A tryptophan on a leucine-rich helix is the landmark of this binding site, with charged side chains around its edges. The target is a GST C-terminal domain-containing protein from flowering plants (Mesangiospermae), and the binder is a nanobody. All structures and outcomes here are computed, and none was measured.

The target sequence: MEDKLVLLDLWASPFAMRIFGIGRKVWASKGEDQEAEKKELIEALKTMERELGDEHFFGGERIGFVDVALVPITSWFYTFETFVNFSIEAECPKFIAWSKRCLEKESVVKSLPDPKKIYGYALELKKKFGIA

The starting nanobody: QVQLVESGGGLVQAGGSLRLSCAASRRLSDILLIAWFRQAPGKEREFVAKILINFPDITYGDSVKGRFTISRDNAEYLVYLQMDSLKPEDTAVYYCAALARDYRGKPREENVYWGQGTQVTVSS

Backbone model:
């Protein structure tokens, strides 16, 4: 990996890992704990939305390395919304618009898991481990 | 542009400590992250530690976890690397690097800056 890209990855990857980590906690919790994790998830997504600002991509006018590093989190959005009962688009409309722009690229879509399969997998894990 | 200057390198015996400083020419609020790398002779450059400036995230390379600590000062220009329990394997030139915001506030590869490096030598 080029030295410059290492720095970009060092910046982007913590946000992706944080969002996945919070998502697992929301998925595995109930009541007040789940509401606290939902708030953290929304805050993490809003942090990324603020960093995007009014740009089309984190790479500027065109999709760049940071966008490619972050876009995998979008494959879990349906699962998060379903288990947490909220709308990511209502909370973070610019971030959702960004995700849709990334998904217009066929090479990006082909590299990502199917959101329906992710939901099915997540549902099976909830049943198997008793996380109703 | 951001200029970075490392200091605090030197010769130390195994088990000893050193504190490296990375001085930035601009306020840290204009910088997204600061990272330390090191390169020993004949080896590839190795990630050591990073700190995100405006988000509480610090990461260490596996070889230095538990021995090195990255921190920043309140004066908004300095990042430190405290190196404890030093080993001969830690001998290297240590570089700080920064990813700064471009004029639109974005993380772009053309806004990556490197210091000149500081030598750390750990004797047996």
């Amino acid at each position: 990996m080029e030295d410059k890209l290492v720095l970009l990855d060092l910046w982007a990857s913590p946000f992706a890992m944080r969002i996945f980590g919070i998502g697992r906690k929301v998925w595995a919790s109930k009541g007040e704990d789940q509401e606290a994790e939902k708030k953290e998830l929304i805050e993490a997504l809003k942090t990324m939305e603020r960093e995007l600002g009014d740009e089309h991509f984190f790479g500027g006018e065109r999709i760049g390395f940071v966008d490619v590093a972050l876009v995998p989190i979008t494959s879990w959005f349906y699962t998060f919304e379903t288990f947490v009962n909220f709308s990511i688009e209502a909370e973070c409309p610019k971030f959702i618009a960004w995700s849709k722009r990334c998904l217009e690229k066929e090479s990006v879509v082909k590299s990502l898991p199917d959101p329906k399969k992710i939901y099915g997998y997540a549902l099976e894990l909830k049943k198997k481990f008793g996380i109703a | 542009q951001v200029q970075l200057v490392e200091s605090g390198g030197g010769l130390v015996q195994a088990g000893g400590s050193l504190r490296l400083s990375c001085a930035a020419s601009r306020r840290l609020s204009d910088i997204l992250l600061i990272a330390w790398f090191r390169q020993a002779p004949g080896k590839e450059r190795e990630f050591v530690a990073k700190i995100l400036i405006n988000f509480p995230d610090i990461t260490y390379g596996d070889s230095v976890k538990g021995r090195f600590t990255i921190s920043r000062d309140n004066a908004e220009y300095l990042v430190y690397l405290q190196m404890d329990s030093l080993k001969p394997e830690d001998t290297a030139v240590y570089y700080c690097a920064a990813l700064a915001r471009d004029y639109r506030g974005k993380p772009r590869e053309e806004n990556v800056y490197w210091g000149q490096g500081t030598q750390v030598t750990v004797s047996s």

Numbering is sequential along each chain, not by an antibody scheme. Every replacement is in the binder, and each variant is compared with the reference, the best design up to that point.

## Position 59

Is T59L predicted to enhance affinity, reduce it or leave it alone? Thr59, in CDR2, has no steady contact with the target.

The predicted effect is about neutral, so the starting design remains the reference. Leu59 makes no steady contact either, which probably leaves its greasier side chain nothing to contribute.

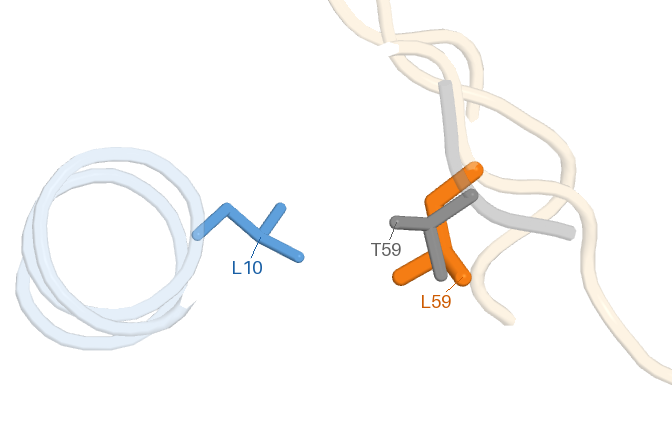
T59L near target Leu10, with the old side chain gray, the new one orange and target residues blue. In every panel, a dashed line is a polar contact in that particular model; a bond that most other predictions lack is treated as absent in the text.

## Position 50

After K50E, is the binder expected to attach better? Lys50, in CDR2, rests against target Leu10 and hydrogen-bonds to its backbone.

Yes, it is predicted to attach better, and this variant becomes the reference. Glu50 keeps the packing but loses the hydrogen bond. Elsewhere, binder Phe37 reaches Leu10, Phe55 meets target Glu51, and Asp57 forms a salt bridge with target Arg18. The charge reversal may help CDR2 settle near that arginine.

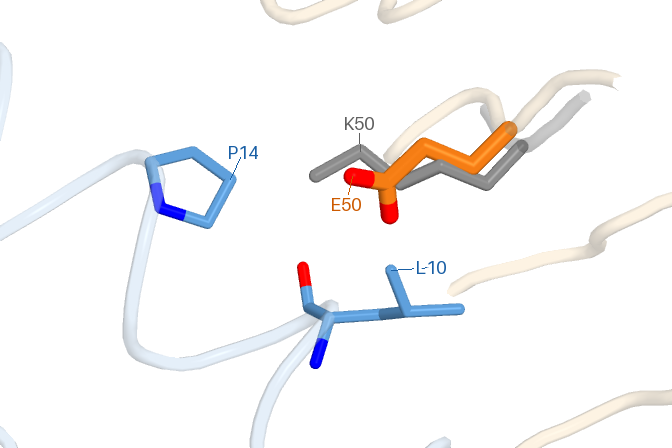
K50E with target Leu10 and Pro14.

## Position 97

Does A97F loosen the modelled hold? Ala97, at the base of CDR3, sits against target Leu7.

Yes, the predicted hold is greatly reduced, and no reliable bound arrangement emerges. Several binder side chains already surround Leu7, so there is probably no room for a ring.

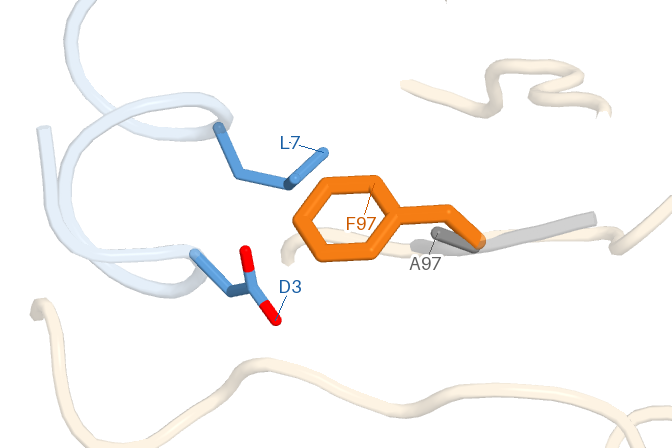
A97F overlaid on the reference pose, with target Asp3 and Leu7.

## Positions 52 and 106

True or false: L52R+K106N changes predicted binding very little. Leu52, in CDR2, touches target Trp11 and Pro14, while Lys106, in CDR3, lies against target Leu52 and Glu55.

False: predicted binding deteriorates sharply, leaving the complex uncertain. Arginine puts a charge on a nonpolar patch, and asparagine lacks lysine's reach and its positive charge beside Glu55. Either could be responsible.

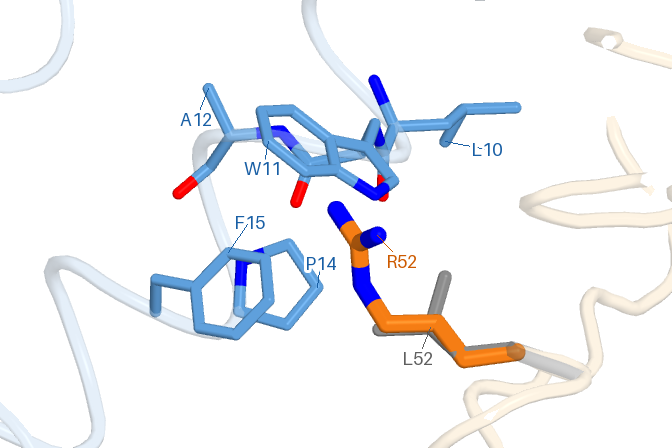
L52R overlaid on the reference pose, with target Leu10, Trp11, Pro14 and Phe15.

## Position 100

Is A100V harmful or helpful? Ala100, in CDR3, makes no lasting contact with the target.

Helpful, the prediction says, and it joins K50E in the reference. Val100 stays clear of the target too, but binder Phe55 gains target Met48, and Pro56 gains Arg18. Valine may steady the neighboring loops, though the contacts do not show how.

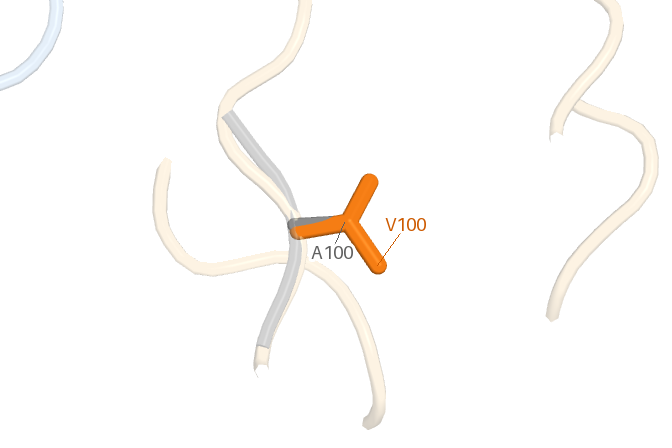
A100V, with no target residue close enough to draw.

## Positions 53 and 59

Could I53M+T59L boost predicted affinity? In CDR2, Ile53 has no steady target contact, and Thr59 now just grazes target Pro14.

Yes, the pair is predicted to boost binding, and both replacements are carried forward. Leu59 packs against Pro14, a good nonpolar match, while Met53 finds no regular partner. T59L alone was neutral in the starting design, so the gain could come from Met53, from leucine in its changed surroundings, or from both.

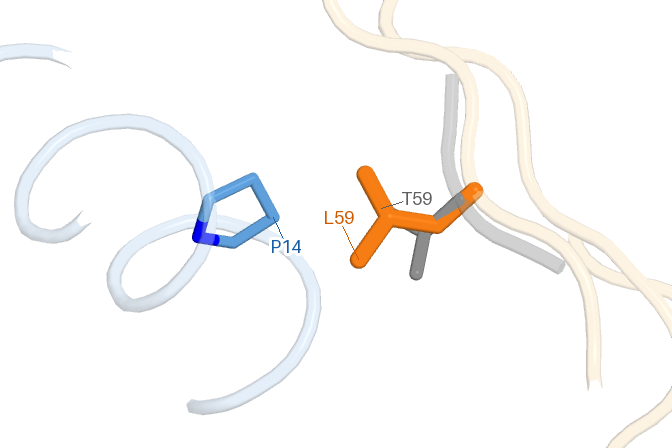
T59L with target Pro14.

## Position 109

Would you call the predicted effect of E109P enhancing, neutral or detrimental? Glu109, in CDR3, leans on target Lys4.

It is predicted to be detrimental, and the reference stands. Pro109 keeps the Lys4 contact and even adds Leu8. Losing a negative charge near the lysine, or constraining the backbone, may cost more than the added packing returns.

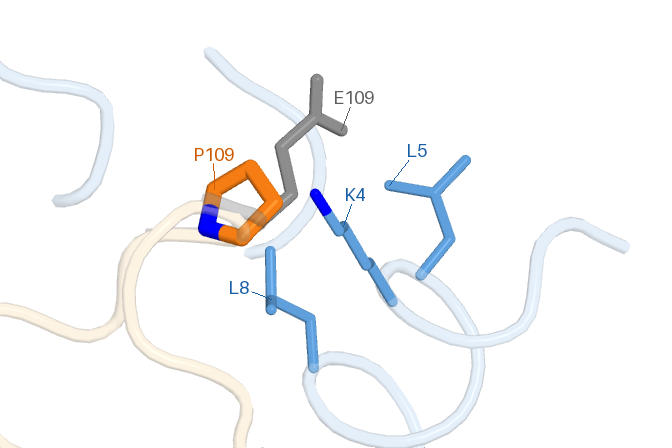
E109P with target Lys4, Leu5 and Leu8.

## Positions 107 and 108

Does the modelled binder attach better with P107R+R108G? In CDR3, Pro107 nestles against target Trp11 and Val66, and Arg108 hydrogen-bonds to the backbone of target Gly59.

No, it is predicted to attach far less well, with no dependable placement on the target. The pair swaps a compact ring for a long, charged side chain and removes the neighboring arginine. It probably also loosens the loop, but the two effects cannot be separated.

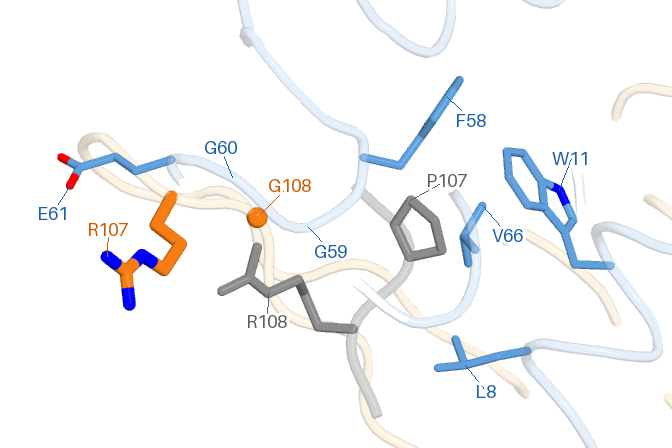
P107R+R108G overlaid on the reference pose, with target Trp11, Gly59 and Val66 among the residues drawn.

## Positions 57 and 104

Does D57V+R104L weaken the computed grip? Asp57, in CDR2, touches target Pro14 and pairs with Arg18. Arg104, in CDR3, lies along target Glu55 and forms a salt bridge with it.

Yes, the predicted grip is much weaker, and the binding geometry is unresolved. Neither valine nor leucine can form a salt bridge, so both target charges presumably lose a partner. Which loss matters more is unknown.

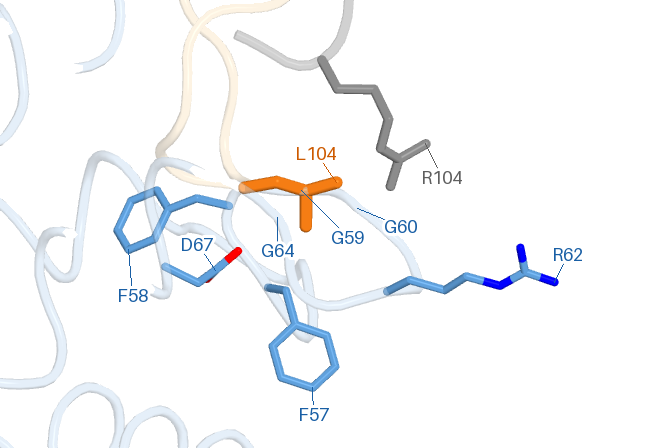
R104L overlaid on the reference pose, with target Phe58, Gly59, Arg62 and Asp67 among the residues drawn.

## Positions 59 and 99

True or false: L59I+L99P leaves predicted binding much as it is. Leu59 rests on target Pro14, and Leu99, in CDR3, spans target Leu7, Leu8 and Trp11.

False: predicted binding falls steeply, and no trustworthy complex forms. Proline is the likelier suspect, since it shortens a central side chain and removes a backbone NH, but isoleucine's different branching may contribute.

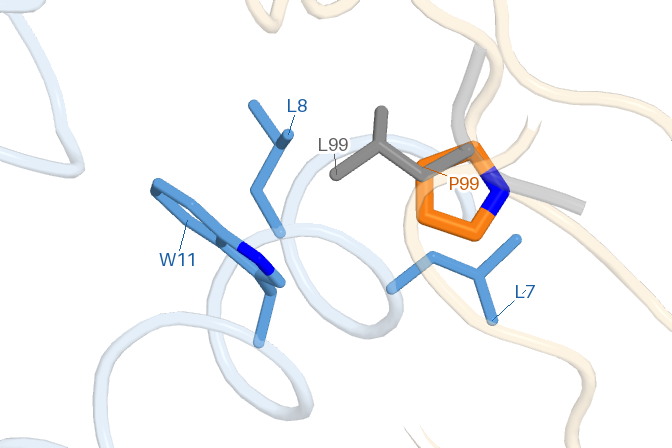
L99P with target Leu7, Leu8 and Trp11.

## Position 105

Does G105D help or harm? Gly105, in CDR3, only brushes target Glu51.

It does considerable harm in the prediction. Asp105 has no steady contact, and the interface shifts. Binder Arg108 gains target Glu55, and Glu110 gains Leu8 and a backbone hydrogen bond to Lys4. However, binder Phe37, Leu59 and Ala97 lose Leu10, Pro14 and Leu7, respectively. The loop may need glycine's flexibility, or aspartate may be repelled by the target's nearby glutamates.

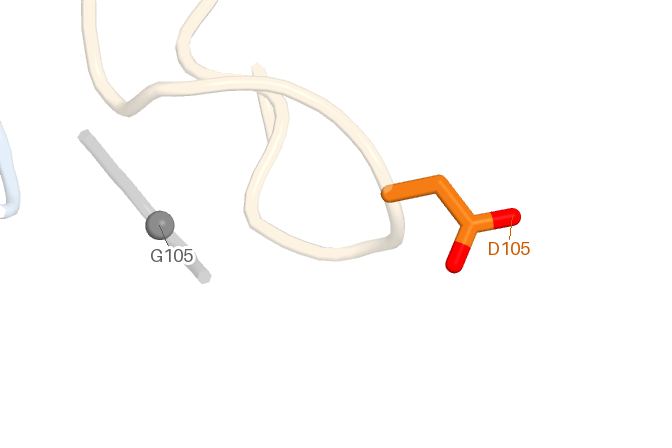
G105D with the reference binder overlaid on the variant's pose and no target residue close enough to draw.

## Positions 33 and 107

Could L33I+P107S raise computed affinity? Leu33, in CDR1, contacts target Leu7, Leu10 and Trp11, while Pro107 meets Trp11 and Val66.

No, predicted binding drops heavily, with no convincing docked structure. Both replacements alter the packing around Trp11. Isoleucine branches closer to the backbone, and serine is small and polar, so either might spoil the fit.

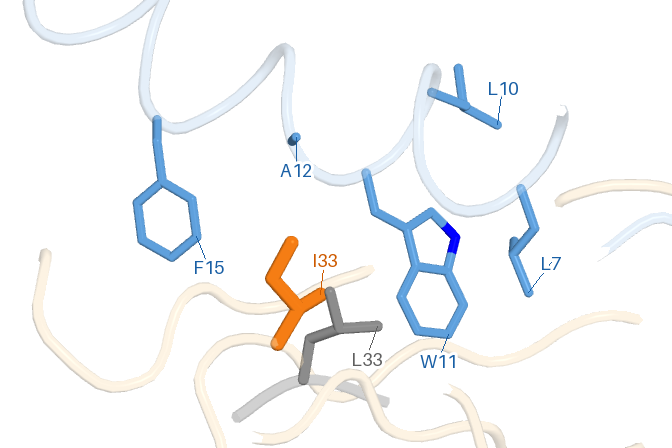
L33I with target Leu7, Leu10, Trp11, Ala12 and Phe15.

## Positions 107 and 112

Is P107K+V112R enhancing, neutral or detrimental for modelled affinity? Pro107 lies against target Trp11 and Val66, and Val112, also in CDR3, against Leu7.

It is predicted to be strongly detrimental, and the binder's position becomes uncertain. Two nonpolar contacts are handed to long, charged side chains, probably a poor match. Arginine, serine and lysine at 107 have each accompanied a large loss, though always with a second replacement.

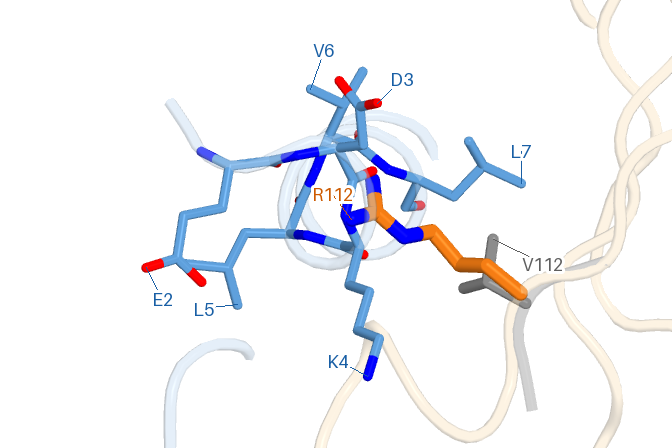
V112R overlaid on the reference pose, with target residues Glu2 through Leu7.

## Position 50 revisited

With E50K, is the binder expected to attach better? Glu50 packs against target Leu10, and this replacement restores the original lysine.

No, it is predicted to attach much less well, without a credible bound structure. This agrees with the earlier gain from K50E. Since both residues can pack on Leu10, charge or side-chain length probably makes the difference.

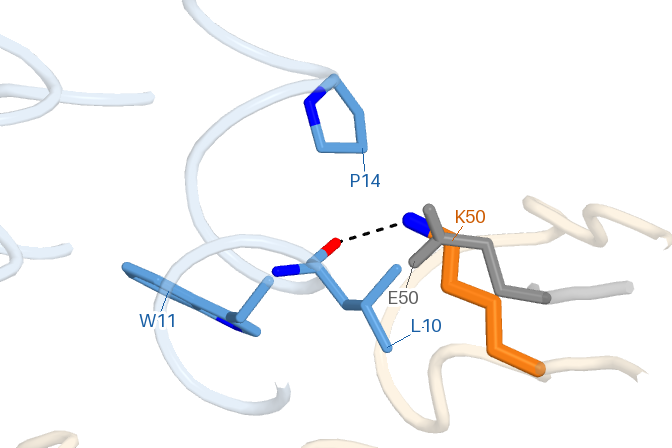
E50K with target Leu10, Trp11 and Pro14.

## Positions 50 and 106

Does E50K+K106R reduce the predicted hold? Glu50 touches target Leu10. Lys106 lies against target Leu52 and Glu55 and hydrogen-bonds to the backbones of Glu51 and Leu52.

Yes, the predicted hold is far weaker, and the complex is poorly defined. E50K alone causes a large loss, so we learn only that arginine at 106 does not rescue it.

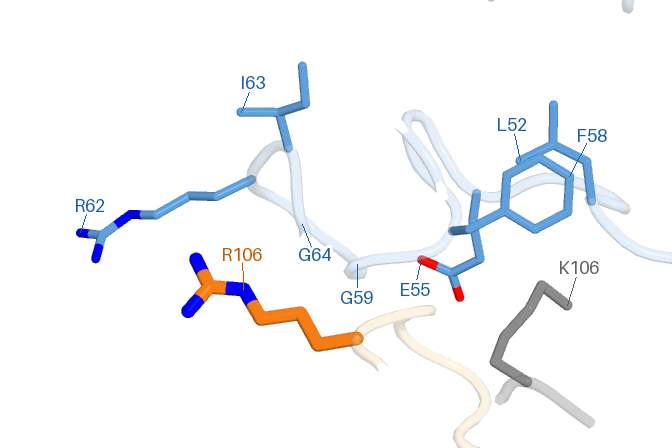
K106R overlaid on the reference pose, with target Leu52, Glu55, Phe58 and Gly59 among the residues drawn.

## What this target wants

The best design carries K50E+I53M+T59L+A100V. It has a confidently modelled interface and is predicted to bind far better than the start.

Its sequence: QVQLVESGGGLVQAGGSLRLSCAASRRLSDILLIAWFRQAPGKEREFVAEILMNFPDILYGDSVKGRFTISRDNAEYLVYLQMDSLKPEDTAVYYCAALVRDYRGKPREENVYWGQGTQVTVSS

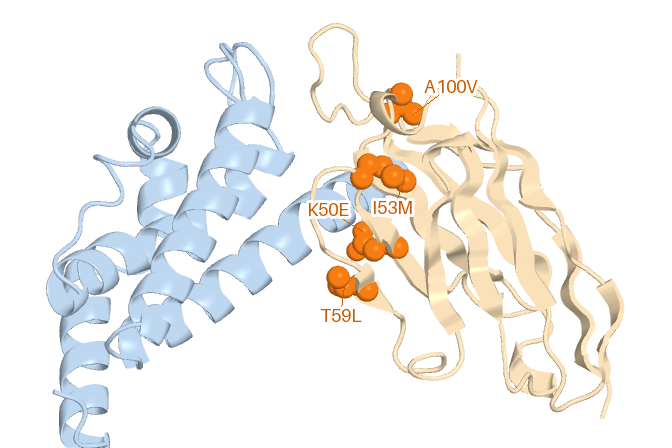
The final complex, with the target pale blue, the binder pale orange and the changed side chains as orange spheres.

The predictions favor close, nonpolar packing around target Leu7, Leu10 and Trp11. Binder Leu33 and Leu99 each reach both Leu7 and Trp11, while Leu32, Leu52, Phe55 and Pro107 also contact the tryptophan. Phe37, Val112, Trp114 and a small Ala97 surround Leu7, and Leu59 covers Pro14.

At the edges, the favored design matches charges: binder Arg45 with target Asp3, Asp57 with Arg18, Arg101 with Glu51, and Arg104 with Glu55. Single replacements support glutamate over lysine at 50, valine over alanine at 100, glycine over aspartate at 105, and glutamate over proline at 109.

The predictions argue against bulk at 97 and positive charge at 50. More tentatively, because the evidence comes from paired replacements, they discourage charging the nonpolar contacts, disturbing the packing around Trp11 and stripping away salt bridges.